Biochemist: The target is a HEPN domain-containing protein from Methylobacterium, with this sequence: MSGASDPGDWIEKARQDARSARRLLADPPELEDAAFHVHQAVEKAAKALLVADGIRYPRGRGAGHDLVALARLIPTTHPLHAPASRLSDLTPWATAFRYPVDDPLTSEPLPTTEEIVRRLVETEMFVEAVARQVGATR

The starting minibinder is: SKEELEKKIQALMIELDSLFDMAEKVAELMEDPKLKEKAEKAIAIIKDAVNKVMDKIFETQKKLKKAQ

A model of the two together, with the target as the first chain:
Amino acid sequence: MSGASDPGDWIEKARQDARSARRLLADPPELEDAAFHVHQAVEKAAKALLVADGIRYPRGRGAGHDLVALARLIPTTHPLHAPASRLSDLTPWATAFRYPVDDPLTSEPLPTTEEIVRRLVETEMFVEAVARQVGATR
Amino acid sequence: SKEELEKKIQALMIELDSLFDMAEKVAELMEDPKLKEKAEKAIAIIKDAVNKVMDKIFETQKKLKKAQ
Repeated sequence: MSGASDPGDWIEKARQDARSARRLLADPPELEDAAFHVHQAVEKAAKALLVADGIRYPRGRGAGHDLVALARLIPTTHPLHAPASRLSDLTPWATAFRYPVDDPLTSEPLPTTEEIVRRLVETEMFVEAVARQVGATR
Repeated sequence: SKEELEKKIQALMIELDSLFDMAEKVAELMEDPKLKEKAEKAIAIIKDAVNKVMDKIFETQKKLKKAQ
């Protein structure tokens, strides 16, 4: 049974999302779903970091998708604050592509395969860096 | 000194962010099939460097706590 109070369980879920994103980028790619899973991997790795440091984050419906809010909870003295802040611009990837839009001129642009691969590499590094930090501080 | 340890942590944090930026830029090369294997190897080296920098930050933070 996984618990939201266990940083290791969050890390394993983040790894699962990163693997799913990589599989979704295989030919033929599913770019919207891959982007969603990249976002989810970041969210869960950020939560693992916060849980490990005893920092509470908003919970409930819709809470936690805002990667900017999660990154801001990480102390600026934490070595992974800057990497988390860098990844926080992926916040739109949680929801932006799930539904047709009313006005295509104002919609979030669909990321390219290349952009998703680039951000996935960054995300994979972040997930594993969080895993190492959690293990080193315990 | 306490000031020296704080400066070392700051420099290491800058180095860490640079390594993440470098990995992102190297990942752009993966779209070229001729470069993909080399890019993957370079990213693995960058990941190892990240681990070493994080260990140095942790060690320096421990020293800082003892100096306080």

All structures and effects on binding discussed here are computed predictions, not laboratory measurements.

What does the binder mutation Asp55Val do in the first trial?

Structural biologist: It is predicted to be deleterious. Asp55, on the binder's second helix, forms a salt bridge with the target's Arg132. Valine still touches that arginine but cannot pair with its charge, which probably explains the loss. The starting sequence remains the best design so far.

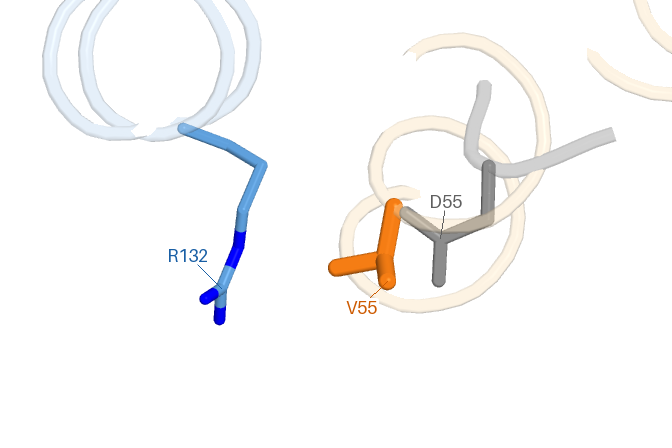
Asp55Val beside the target's Arg132, with the old side chain in gray, the new one in orange and the target residue in blue. In every panel, a dashed line is a polar contact in that particular model; some don't hold up in repeat predictions, and the text doesn't count them.

Biochemist: What about Glu31Arg/Met54Lys?

Structural biologist: That variant is predicted to bind far more weakly and is dropped. Originally, first-helix Glu31 lies near the target's Glu114, while second-helix Met54 rests against its Leu80, Ala129 and Gln133. The variant cannot be placed reliably, so its contacts are unknown. A charged lysine in that largely nonpolar patch is a plausible cause, but the two mutations cannot be separated here.

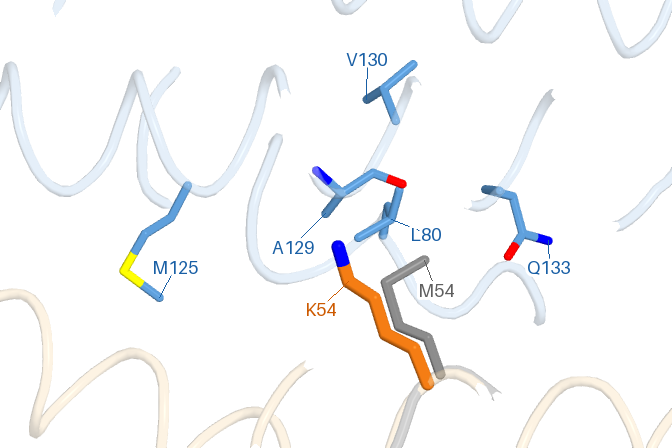
Met54Lys overlaid on the earlier design's pose, with target residues Leu80, Met125, Ala129, Val130 and Gln133.

Biochemist: And Phe20Met, on the first helix?

Structural biologist: This is expected to be a weaker binder, so Phe20 stays. Its ring sits against the target's Pro83, Met125 and Phe126, whereas methionine keeps only Pro83. A flexible chain seems to fill this hydrophobic site less well than a broad, flat ring.

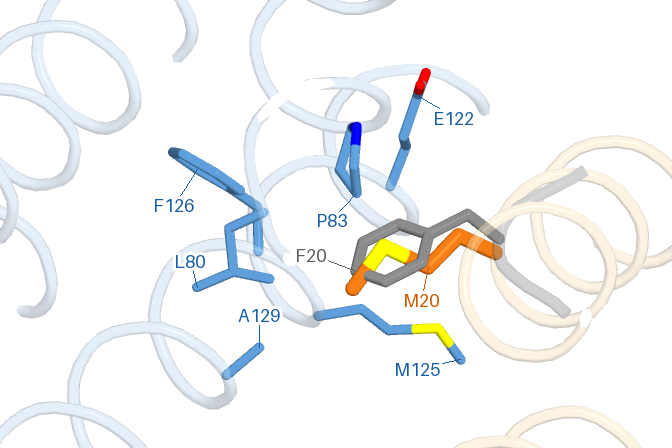
Phe20Met among target residues including Pro83, Met125 and Phe126.

Biochemist: How does Phe20Tyr compare with the best design so far?

Structural biologist: It too is predicted to bind more weakly and is set aside. Tyrosine retains the target's Pro83 and Met125 but exchanges Phe126 for Arg86. The added hydroxyl may draw the ring toward more polar surroundings, which suggests that being aromatic is not enough.

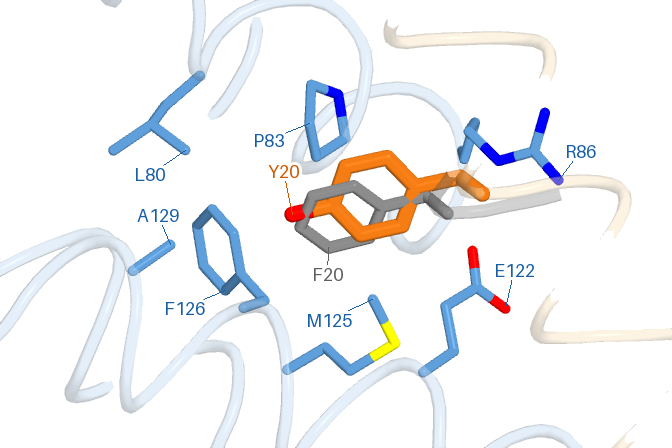
Phe20Tyr with target residues including Pro83, Arg86, Met125 and Phe126.

Biochemist: What happens with Asp21Thr/Met54Leu?

Structural biologist: The pair is predicted to be neutral and is not adopted. On the first helix, Thr21 gives up the aspartate's salt bridge to the target's Arg86 and finds no lasting partner. Leu54 keeps the target's Ala129 but loses Leu80 and Gln133. Those contacts appear dispensable here, although one mutation could be offsetting the other.

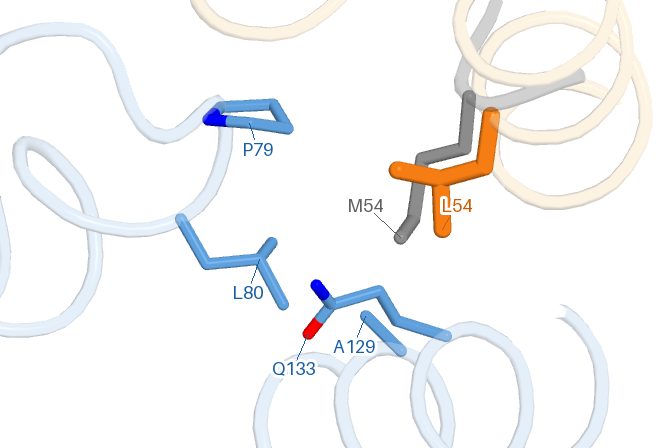
Met54Leu with the target's Pro79, Leu80, Ala129 and Gln133.

Biochemist: How does Ala27Glu/Met30Trp fare?

Structural biologist: It is predicted to be severely damaging and is discarded. Both positions lie late in the first helix. Glu27 meets the target's Arg118 and Val121 as alanine does, and Trp30 leans on the target's Val117, which methionine only grazes. Meanwhile, the binder's Glu24 loses its salt bridges to the target's Arg118 and Arg119. The added bulk may crowd this region, though neither mutation can be blamed individually.

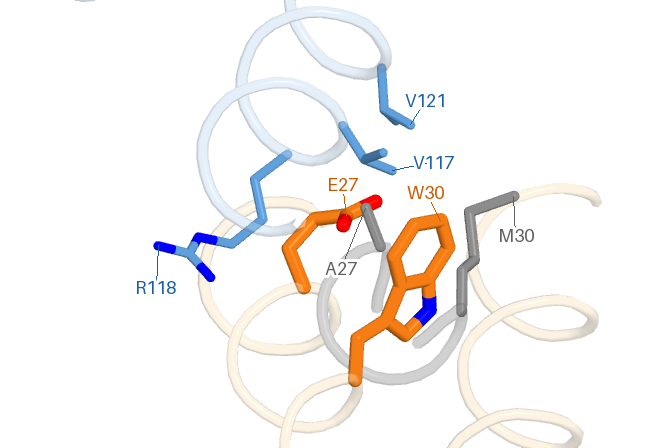
Ala27Glu/Met30Trp opposite the target's Val117, Arg118 and Val121.

Biochemist: What is the result for Phe20Leu/Ala23Thr/Ile43Ala?

Structural biologist: Binding is predicted to be far weaker, so none is kept. In the starting design, Phe20 and Ala23 both touch the target's Met125, while Ile43, on the second helix, covers its Val121. No trustworthy placement emerges for the variant. Shrinking two hydrophobic side chains while adding a polar one may erode the nonpolar center of the interface.

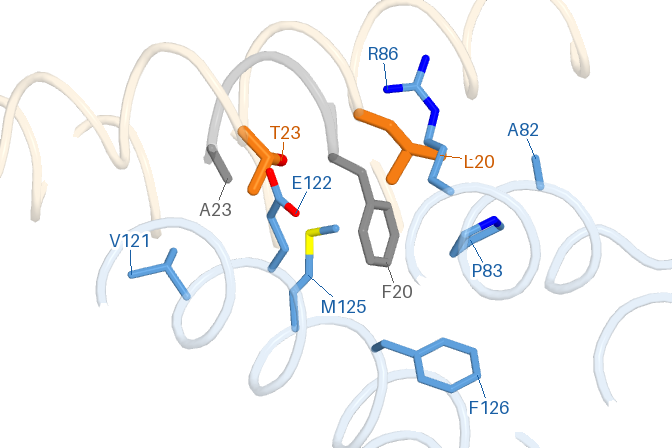
Phe20Leu/Ala23Thr with target residues including Pro83, Val121, Met125 and Phe126.

Biochemist: And Lys47Met/Phe58Tyr, both on the second helix?

Structural biologist: They are predicted to be tolerated, without a gain, and are not carried forward. Met47 keeps the lysine's contact with the target's Met125 and adds Glu128 and Ala129. Tyr58 stays against the target's Ala136 and Thr137 and hydrogen bonds to the Ala136 backbone. However, the binder's Met54 loses the target's Ala129, so gains and losses may cancel.

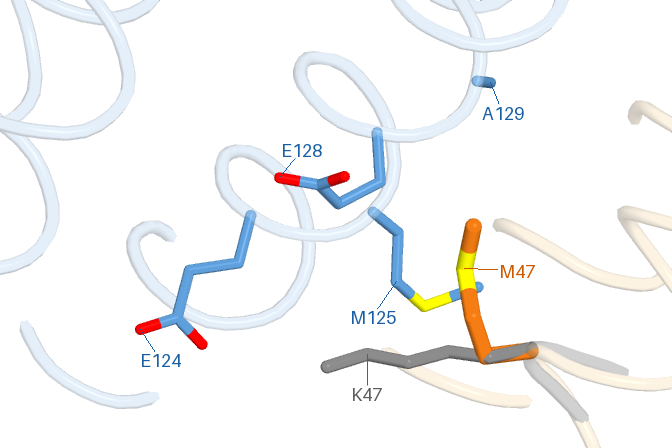
Lys47Met with the target's Glu124, Met125, Glu128 and Ala129.

Biochemist: What does Met54Tyr do on its own?

Structural biologist: It is predicted to be deleterious, and methionine stays. Tyrosine holds on to the target's Leu80 and Ala129 but trades Gln133 for Pro79. Farther away, the binder's Ala27 loses the target's Val121. The rigid ring may shift how the whole binder sits.

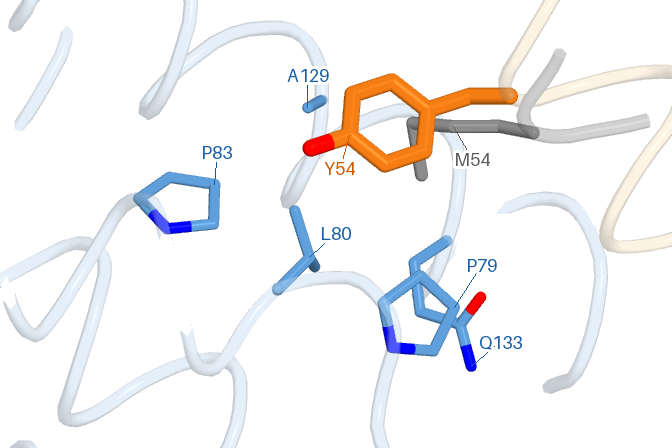
Met54Tyr with the target's Pro79, Leu80, Pro83, Ala129 and Gln133.

Biochemist: How about Asp21Asn/Ala27Pro?

Structural biologist: The variant is expected to be a weaker binder and is dropped. Asn21 replaces the salt bridge to the target's Arg86 with a hydrogen bond. Pro27 keeps the target's Arg118 and Val121 and adds Val117. Proline lacks the backbone hydrogen bond donor that a helix uses, so strain is a reasonable suspect, though this trial does not isolate it.

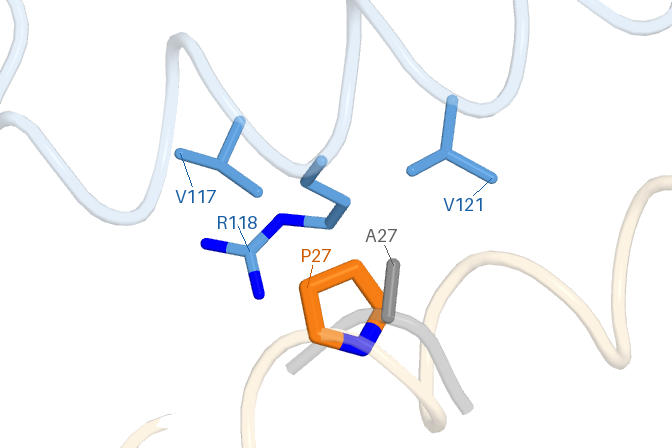
Ala27Pro with the target's Val117, Arg118 and Val121.

Biochemist: What comes of Glu31Asp?

Structural biologist: It is predicted to be neutral, so Glu31 remains. Either acid touches the target's Glu114 and puts two negative charges close together. Shortening the side chain apparently does little to that arrangement.

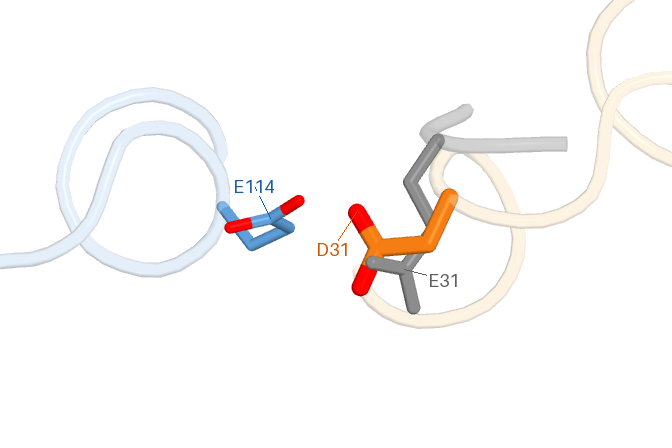
Glu31Asp beside the target's Glu114.

Biochemist: What about Ala11Glu/Glu28Tyr/Asn51Gly?

Structural biologist: This variant is predicted to bind more tightly and becomes the best design so far. On the first helix, position 11 has no lasting target contact before or after. Tyr28 lies against the target's Arg118, as glutamate does, but an aromatic ring offers arginine a broader surface. On the second helix, Asn51 rests on the target's Arg132, whereas Gly51 hydrogen bonds to it through the backbone, perhaps because the arginine can come closer. The salt bridge with the target's Arg118 also passes from the binder's Glu24 to its Glu31. The credit belongs to the mutations as a group.

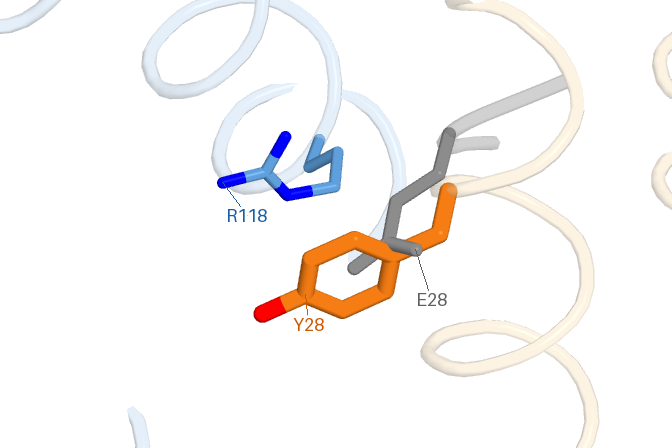
Glu28Tyr beside the target's Arg118.

Biochemist: On that background, what does Glu24Met/Phe58Pro/Gln61Tyr do?

Structural biologist: It is predicted to be strongly deleterious and is rejected. Glu24 now only skims the target's Arg86, while Met24 reaches its Arg118 and Glu122. Late in the second helix, Pro58 loses the ring's contacts with the target's Ala136 and Thr137 and merely brushes Gln133. Tyr61, like glutamine, hardly reaches the target's loop around Pro79. Proline may distort the helix, although the other mutations could contribute.

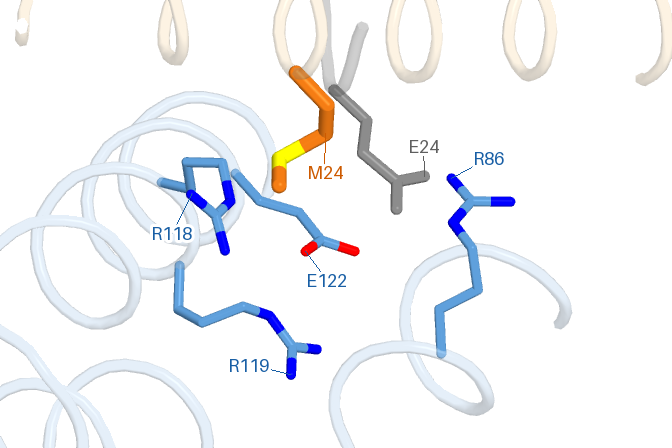
Glu24Met with the target's Arg86, Arg118, Arg119 and Glu122.

Biochemist: And Ala27Ser?

Structural biologist: That mutation is predicted to be beneficial and is carried forward. Serine touches the target's Arg118 just as alanine does, and the binder's Met30 eases away from the target's Val117, so the contacts do not explain the gain. A small polar group may suit the arginine's surroundings without glutamate's bulk or proline's backbone constraint.

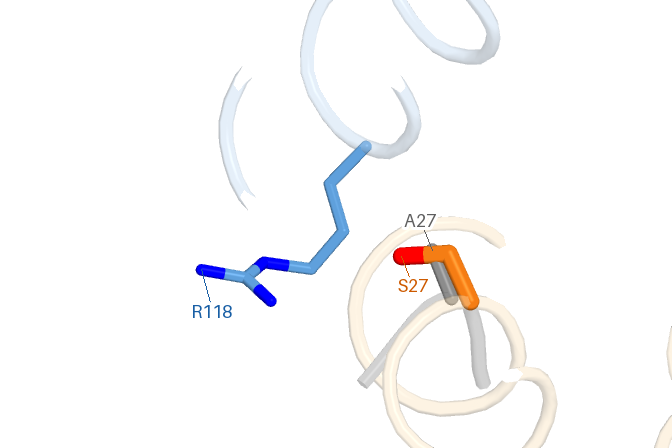
Ala27Ser beside the target's Arg118.

Biochemist: How does Tyr28Asp/Glu31Arg turn out?

Structural biologist: It is predicted to bind more weakly, leaving the best design so far unchanged. Asp28 gains a salt bridge to the target's Arg118 in place of the ring contact. Arg31 still touches the target's Glu114 but forms no salt bridge with it, and the glutamate's bridge to Arg118 is gone. That target arginine seems better served by tyrosine and glutamate together.

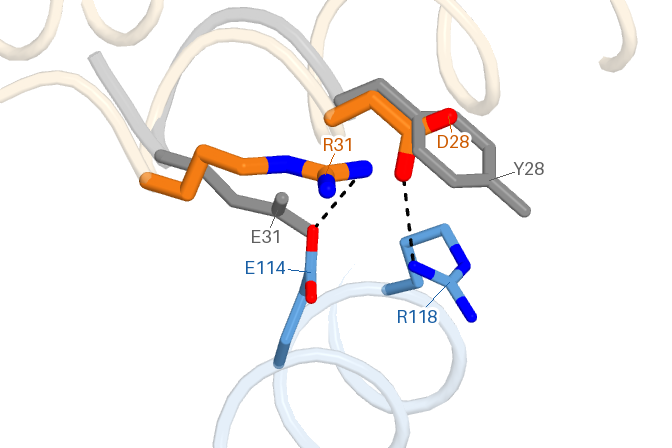
Tyr28Asp/Glu31Arg with the target's Glu114 and Arg118.

Biochemist: What happens with Met30Leu/Phe58Val?

Structural biologist: The pair is predicted to be advantageous, and both are kept. Leu30, like methionine, only grazes the target's Val117 and Val121. Val58 gives up the ring's contacts with the target's Gln133 and Ala136, just brushing Arg132 and Gln133. Meanwhile, the binder's Met54 settles against that glutamine, and its Gln61 forms a hydrogen bond to it. A smaller residue at 58 may let its neighbors approach, but Leu30 could also matter.

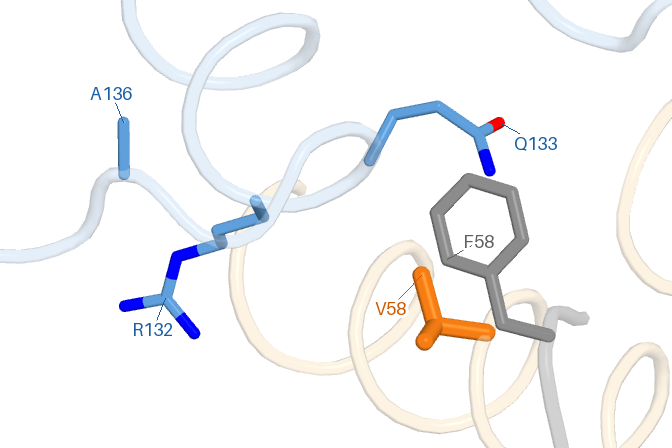
Phe58Val with the target's Arg132, Gln133 and Ala136.

Biochemist: And Phe20His/Tyr28Val/Gly51Ala?

Structural biologist: This is expected to be a much weaker binder and is discarded. His20 keeps the target's Met125 but loses Pro83 and Phe126. Val28 scarcely reaches the target's Arg118, where tyrosine makes firm contact. Ala51 touches the target's Arg132 without glycine's backbone hydrogen bond. Each loss could contribute, and their shares are unknown.

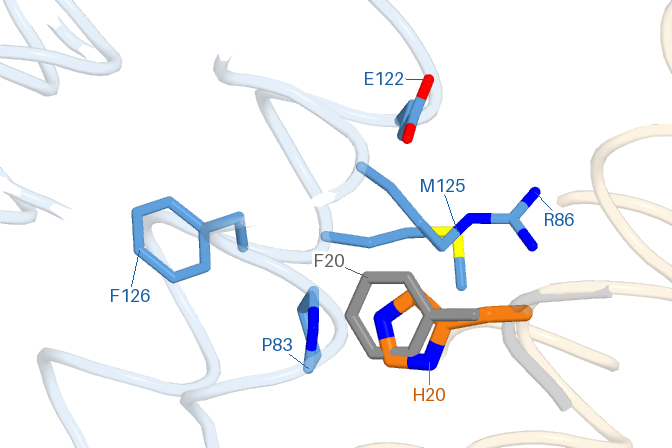
Phe20His with the target's Pro83, Arg86, Glu122, Met125 and Phe126.

Biochemist: Which design is best overall?

Structural biologist: The one carrying Ala11Glu/Ala27Ser/Glu28Tyr/Met30Leu/Asn51Gly/Phe58Val. It is predicted to bind far more tightly than the starting design, with a confidently modeled interface. Its sequence is: SKEELEKKIQELMIELDSLFDMAEKVSYLLEDPKLKEKAEKAIAIIKDAVGKVMDKIVETQKKLKKAQ

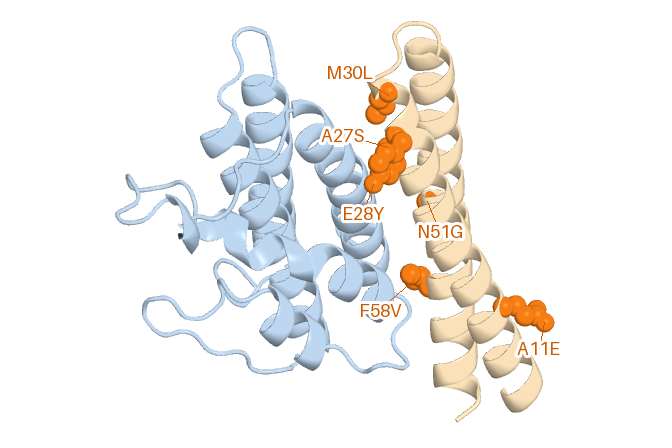
The whole final complex, with the target in pale blue, the binder in pale orange and side chains that differ from the start as orange spheres.

Biochemist: So what does this target want from a binder?

Structural biologist: The predictions favor a hydrophobic center, with the binder's Phe20 against the target's Pro83, Met125 and Phe126. Around it, Ala23 meets the target's Met125, Ile43 its Val121, and flexible Met54 its Leu80 and Ala129. The binder's nonpolar Met13, Leu16 and Ile57 cover Pro79 in the target's loop.

Around that center, they favor partners for the target's charged and polar residues. Its Arg86 pairs with the binder's Asp17, and its Arg132 with Asp55 and the Gly51 backbone. Its Arg118 is met by small Ser27 and aromatic Tyr28, its Glu124 by Lys47, and its Gln133 by Gln61. Modest aliphatic side chains suit binder positions 30 and 58, though of the retained mutations only Ala27Ser is assessed alone.

The predictions argue against replacing the binder's Phe20, putting tyrosine at 54 or swapping the acid at 55 for valine. Less certainly, because these come with other mutations, they also disfavor lysine at 54, added bulk at 27 and 30, and proline within either helix.